# Reading a minibinder's interface with a gamma-glutamylcyclotransferase family protein

The binder covers a surface of strands, with neighbouring loops and part of a helix, on a gamma-glutamylcyclotransferase family protein from Bradyrhizobium ottawaense. It is 65 residues long and meets this target with two helices. Every structure and outcome here comes from computation, and none has been checked by experiment.

Target sequence: MAEQVTIFFYGLFMDPEALEAKGLRPREVRQAYVERFTLRLGKRAALAASRGGRVYGTIMRLTHAEIDHLYSDPSVAAYRPEPVLAQLADGSGELALCFNLPTPPDEASSNPEYATALQAVARKMGLPEAYVAGIAP

Starting binder: MTAEELEELISEFFRETTEGFKKIVKEGDDGFRKGVKFLSQFSEINKELLERLRKAREEEERRKR

Predicted structure:
């Protein structure tokens, strides 16, 4: 069995079907959130530190080969692994990795098309409605 | 220890862990795999700290009625 890594996804990849369409087999998919972050939208989503913030998404288990495959795509080539403490709905949690931009987009940055797509995915995954509503105008 | 104090402790500990991870990933020729192994050493500790935080928050919410 290849070693599996727990990844927290907060953008369009939070939908396991999107990963399956790329030939991956995500395992143990669960809703999760990270505290002390807020979402920033440029070309794609990124996390920025935010003392009172919270970002929802999913955690999944992927092999190293699957992670390499996923992040070999030029559209996400700037992303780098970063540890996060992912919490589940019951408040329990685990150490995970996310992929983030070293310099996230500034607060004024926007991408309405991405925001709309992300909102649809977040709603599909059953994330809290108050969070989902705030993703896009 | 209050929930707020525990949050700060967890945040400080994790900041140091994150810095260690990033250094390992950046410096090694198999850096990502080594970084994952580094993090695995802290998996149970972080789970326990988060559980303590959950319990502290629940206790404080119960007192705030």
């Amino acid at each position: 069995m290849a070693e599996q890594v727990t990844i927290f996804f907060y953008g369009l990849f939070m939908d396991p079907e999107a990963l399956e369409a790329k030939g991956l087999r995500p395992r143990e998919v669960r809703q999760a959130y990270v505290e002390r972050f807020t979402l920033r939208l440029g070309k794609r989503a990124a996390l920025a530190a935010s003392r009172g913030g919270r970002v929802y998404g999913t955690i999944m288990r992927l092999t190293h080969a699957e992670i390499d495959h996923l992040y070999s795509d030029p559209s996400v080539a700037a992303y780098r692994p970063e540890p996060v403490l992912a919490q589940l709905a019951d408040g329990s949690g685990e150490l995970a990795l996310c992929f983030n931009l070293p310099t996230p987009p500034d607060e004024a940055s926007s991408n309405p098309e991405y925001a709309t797509a992300l909102q649809a995915v977040a709603r599909k995954m059953g994330l809290p409605e108050a969070y989902v509503a705030g993703i896009a105008p | 220890m209050t929930a707020e104090e525990l949050e700060e402790l967890i945040s400080e500990f994790f900041r140091e862990t994150t810095e260690g991870f990033k250094k390992i990933v950046k410096e090694g020729d198999d850096g990502f795999r080594k970084g994952v192994k580094f993090l695995s050493q802290f998996s149970e500790i972080n789970k326990e700290l988060l559980e303590r935080l959950r319990k502290a928050r629940e206790e404080e919410e119960r007192r705030k009625r």

Each round edits the best design so far and is compared with it.

## The strand face around target Leu95 and Pro83

Q: What does p.Ser43Asn do to the starting binder?

A: It ranks better and is carried forward. Both serine and asparagine only graze target Leu95 from helix 2, so the contacts do not explain the gain.

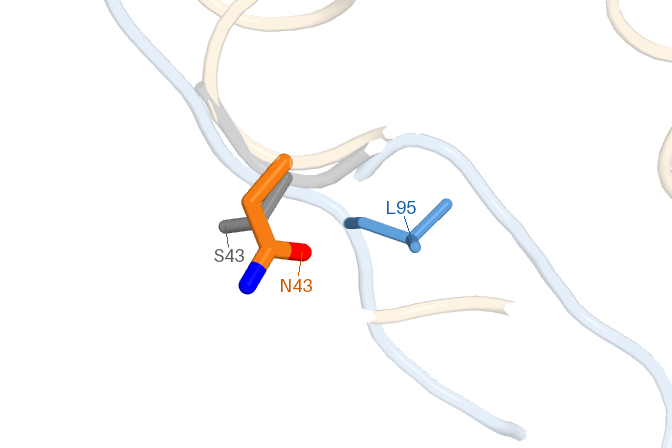
Binder edit p.Ser43Asn beside target Leu95, with the old side chain gray, the new one orange and target residues blue. Only one of the repeated predictions is pictured each time, with dashes for its possible hydrogen bonds; the text counts only contacts that most of the models share.

Q: How does p.Phe21Met fare in helix 1?

A: Predicted affinity falls sharply. Phenylalanine lies against target Pro81, Pro83 and Leu97, while methionine keeps only Pro83. The binder shifts and loses contacts elsewhere, suggesting that the broad ring helps seat it.

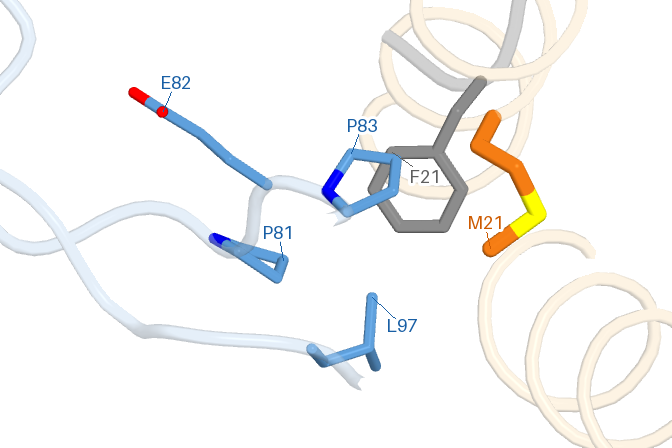
p.Phe21Met with target Pro81, Glu82, Pro83 and Leu97.

Q: What follows from p.Arg33Lys + p.Asn46Lys + p.Lys47Ser in helix 2?

A: The design ranks far worse. Position 33 still meets target His64, and Lys46 adds target Leu95 to its Leu85 contact, but Ser47 lets go of target Glu94. No single edit can be blamed.

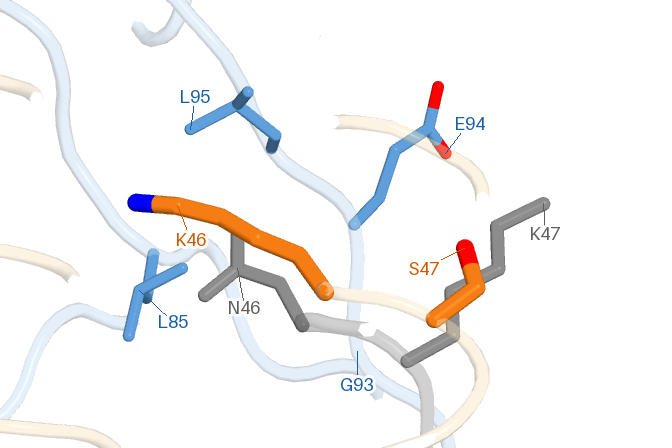
p.Asn46Lys + p.Lys47Ser with target Leu85, Gly93, Glu94 and Leu95.

## The charged rim and the hydrophobic patch

Q: What happens with p.Glu8Val in helix 1?

A: Computed binding goes down. Glutamate forms salt bridges with target Arg36 and Arg51, whereas valine makes no lasting contact. These loop arginines probably favor an acidic partner.

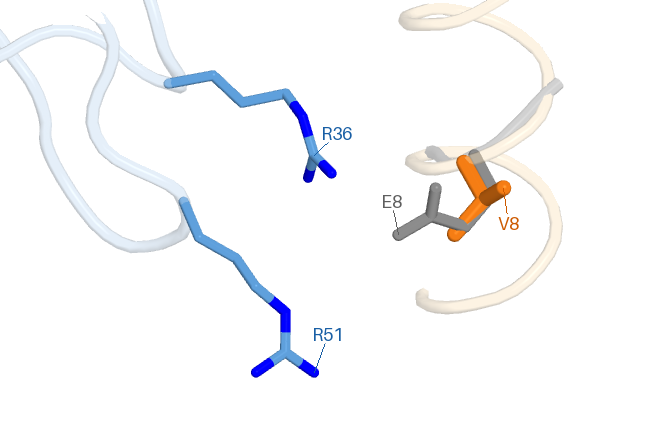
p.Glu8Val with target Arg36 and Arg51.

Q: How does p.Glu7Met + p.Phe32Leu + p.Arg57Glu compare?

A: It ranks worse. In helix 1, Met7 rests against target Arg36 without the former salt bridge. In helix 2, Leu32 keeps only target Pro81 from a broad patch, and Glu57 loses the bridge to target Glu35, whose charge it now shares. Any of these could contribute.

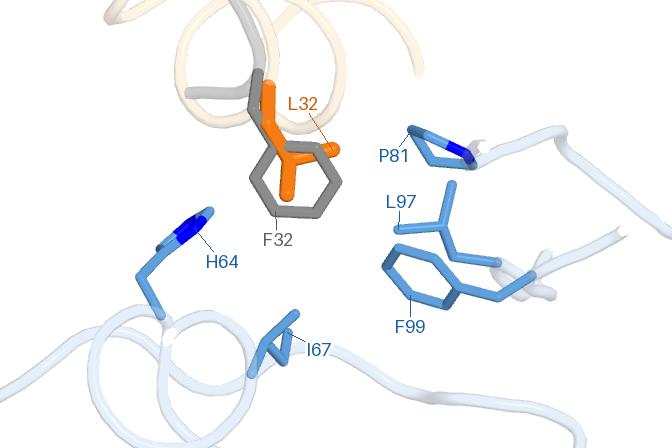
p.Phe32Leu with target His64, Ile67, Pro81, Leu97 and Phe99.

Q: And p.Leu39Ile + p.Arg54Tyr + p.Arg57Thr, all in helix 2?

A: Predicted affinity falls steeply. Ile39 retains target Pro83, Leu95 and Leu97, and Tyr54 touches target Asp90 as well as Gly91. However, Thr57 releases target Glu35, and binder Glu8 loses its salt bridges. Lost charge pairing may account for the drop.

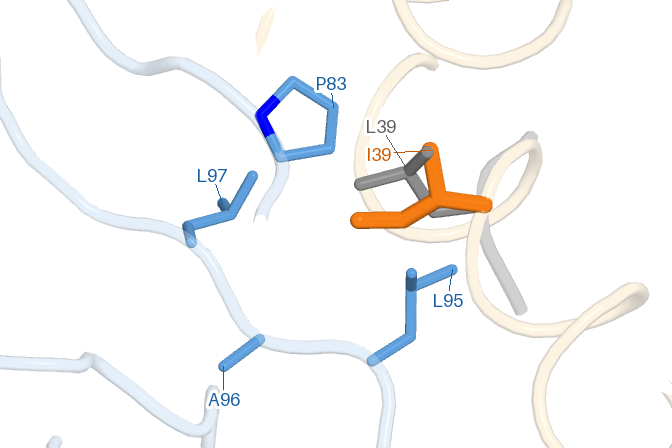
p.Leu39Ile with target Pro83, Leu95, Ala96 and Leu97.

## Target His64 and the strand glutamates

Q: What is the effect of p.Arg33Ser?

A: It is predicted to diminish binding greatly. Arginine lies against His64 in the target's helix, while serine hydrogen-bonds to it. Binder Phe32 also loses target Phe99, and binder Val36 loses His64. The hydrogen bond seems a poor substitute for arginine's long side chain.

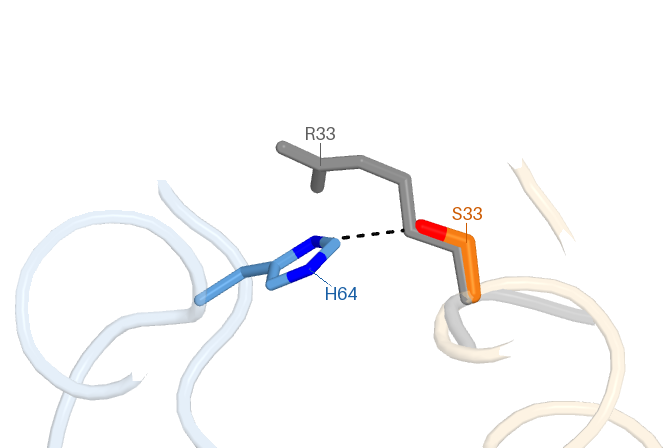
p.Arg33Ser with target His64.

Q: How does p.Arg57Lys fare?

A: It ranks worse. The salt bridge to target Glu35 dwindles to a faint contact. Positive charge alone appears insufficient, perhaps because arginine's longer reach and forked tip suit this carboxylate.

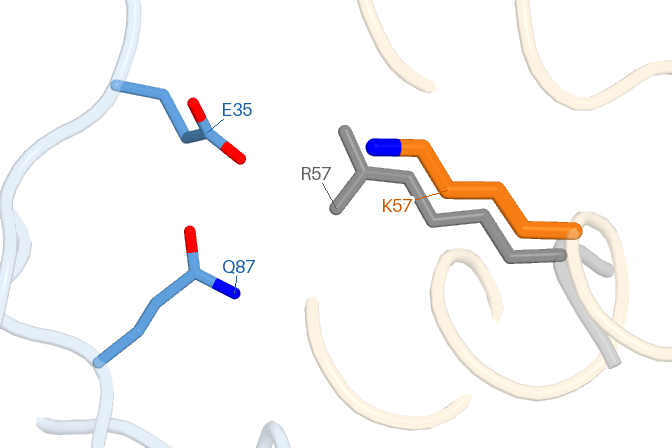
p.Arg57Lys with target Glu35 and Gln87.

Q: What comes of p.Lys22Arg + p.Val25Ala + p.Leu53Lys?

A: Computed binding goes far down. In helix 1, Arg22 turns a faint contact with target Glu82 into a salt bridge, and Ala25 loses a light touch on target Pro81. In helix 2, Lys53 newly brushes target Gln87, and binder Asn43 hydrogen-bonds to target Leu95's backbone. Yet binder Glu8 and Arg57 lose their salt bridges, which may outweigh the gains.

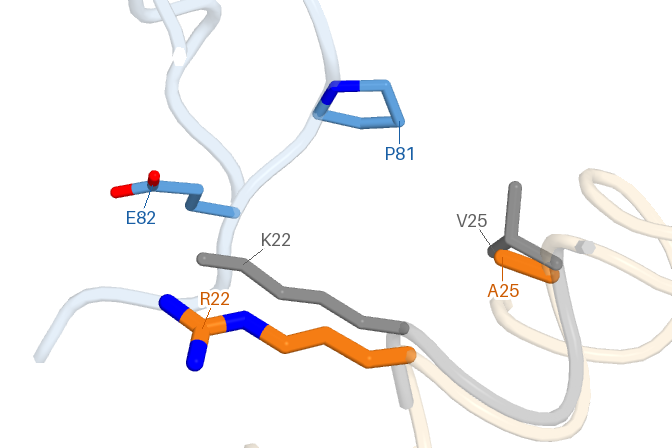
p.Lys22Arg + p.Val25Ala with target Pro81 and Glu82.

Q: What does p.Lys47Val do?

A: Predicted affinity falls. Lysine lies along target Glu94, while valine only skims Gly93 and Glu94. Reach probably matters, since serine also loses this contact.

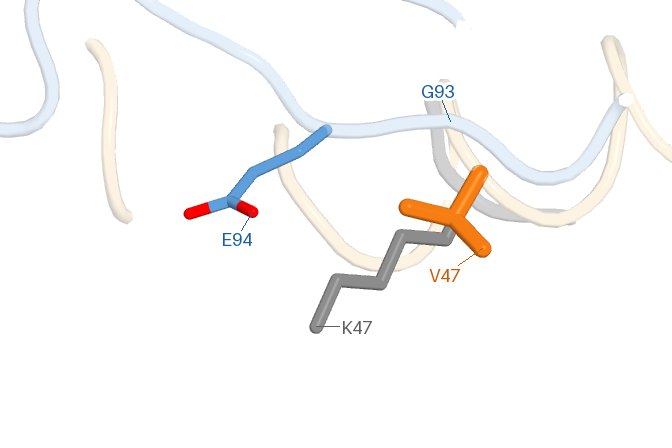
p.Lys47Val with target Gly93 and Glu94.

Q: How does p.Arg33Lys perform alone?

A: The design ranks worse. Lysine still meets target His64, and binder Asn46 gains target Leu95, so the contacts give no clear reason. Arginine's flat tip, which both lysine and serine lack, may suit the histidine ring.

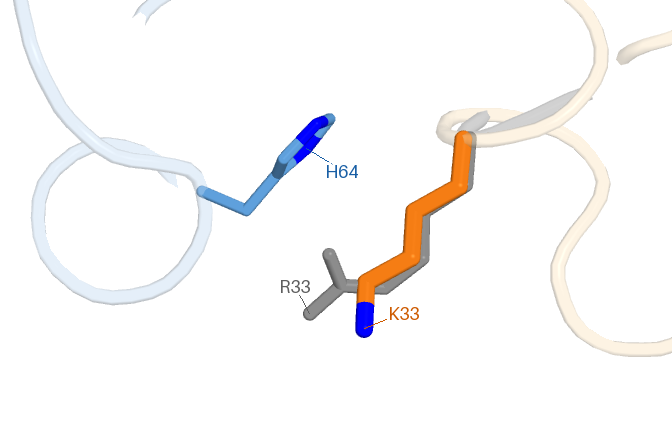
p.Arg33Lys with target His64.

Q: And p.Phe32Leu alone?

A: Computed binding is about unchanged, and Phe32 stays. Leucine keeps target Pro81 but gives up His64, Ile67, Leu97 and Phe99, and binder Leu39 loses target Leu97. These contacts seem to matter less than their extent suggests, so the earlier combination containing this edit more likely suffered from its lost salt bridges.

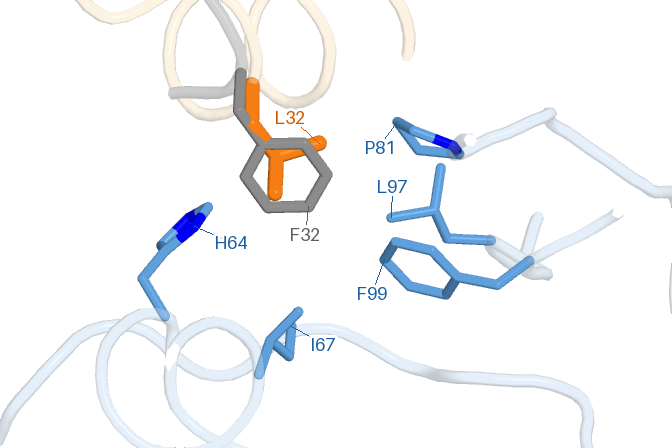
p.Phe32Leu with target His64, Ile67, Pro81, Leu97 and Phe99.

## Along target Pro83 and Leu85 to the Asp90 loop

Q: What follows from p.Ile10Ala in helix 1?

A: It ranks far worse. Isoleucine only brushes target Leu85, and alanine makes no lasting contact. Binder Asn43 settles against target Leu95, but binder Glu8 loses target Arg51. Isoleucine may help position the helix, though the contacts hardly explain so large a drop.

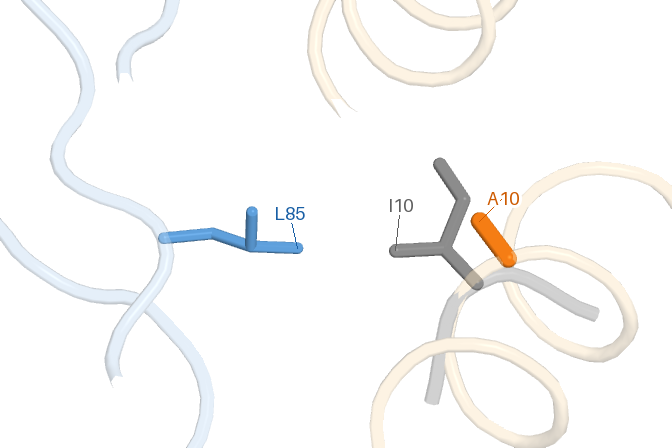
p.Ile10Ala with target Leu85.

Q: What happens with p.Thr18Phe in helix 1?

A: Predicted affinity falls markedly. Threonine sits against target Pro83, and phenylalanine adds Glu82. The contacts do not explain the loss, although a bulky ring may fit poorly here.

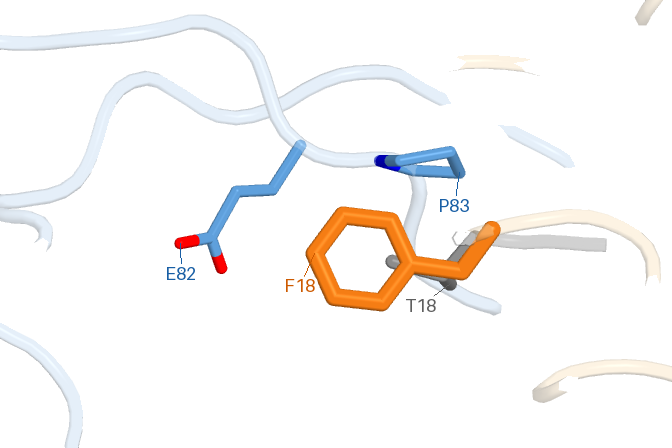
p.Thr18Phe with target Glu82 and Pro83.

Q: How does p.Ser11Tyr fare in helix 1?

A: It is predicted to boost binding and is carried forward. Serine scarcely reaches target Arg36, whereas tyrosine lies against both Arg36 and Leu85, plausibly filling space between them. Binder Glu7 also presses against Arg36, though it comes near the like-charged target Glu35.

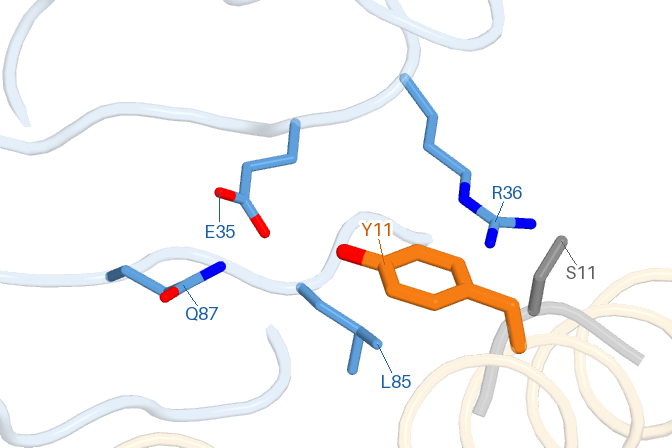
p.Ser11Tyr with target Glu35, Arg36, Leu85 and Gln87.

Q: What does p.Lys34Arg + p.Asn46Phe + p.Arg54Lys do in helix 2?

A: Computed binding goes up, and all three edits are kept. Position 34 has no lasting target contact either way. Phe46 extends from target Leu85 to Leu95, a plausible hydrophobic match. Lys54 gives up arginine's hydrogen bond to target Gly91's backbone but lies along Asp90, Gly91 and Ser92, forming a salt bridge with Asp90. Binder Leu50 replaces Lys47 against target Glu94. The credit cannot be divided among the edits.

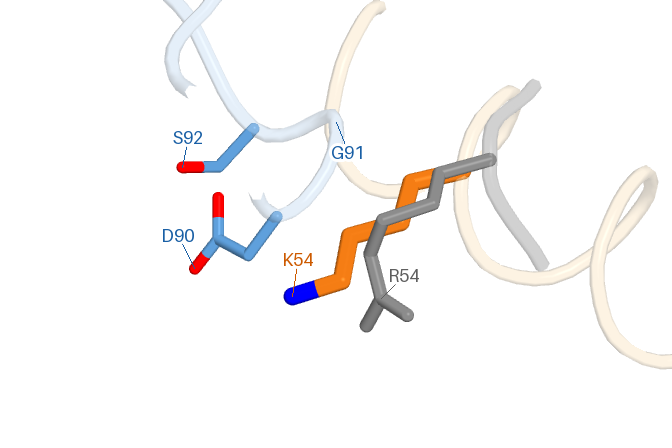
p.Arg54Lys with target Asp90, Gly91 and Ser92.

## The whole interface

The best design overall carries p.Ser11Tyr + p.Lys34Arg + p.Ser43Asn + p.Asn46Phe + p.Arg54Lys. It ranks far better than the start, and its interface is predicted with confidence.

Final binder: MTAEELEELIYEFFRETTEGFKKIVKEGDDGFRRGVKFLSQFNEIFKELLERLKKAREEEERRKR

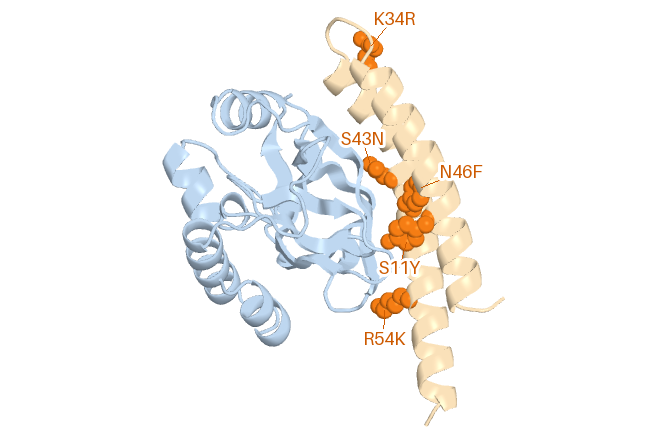
The final complex, with the target pale blue, the binder pale orange and side chains that differ from the start as orange spheres.

The predictions favor a hydrophobic centre with a charged rim. Binder Phe21 covers target Pro81, Pro83 and Leu97, supported by binder Phe14 and Leu39 on the same strand face. They favor tyrosine at binder position 11 against target Arg36 and Leu85, isoleucine at 10, compact threonine at 18 and asparagine at 43. Position 32 tolerates leucine as well as phenylalanine.

At the rim, they favor acidic binder Glu8 facing target Arg36 and Arg51, with Glu7 alongside, and arginine specifically at binder positions 33 and 57, facing target His64 and Glu35. Binder Phe46 over target Leu85 and Leu95 and binder Lys54 beside target Asp90 are supported only as part of a combination.

The models argue against shrinking binder positions 10, 33 or 47, replacing the ring at 21, adding bulk at 18, or trading established salt bridges for new contacts.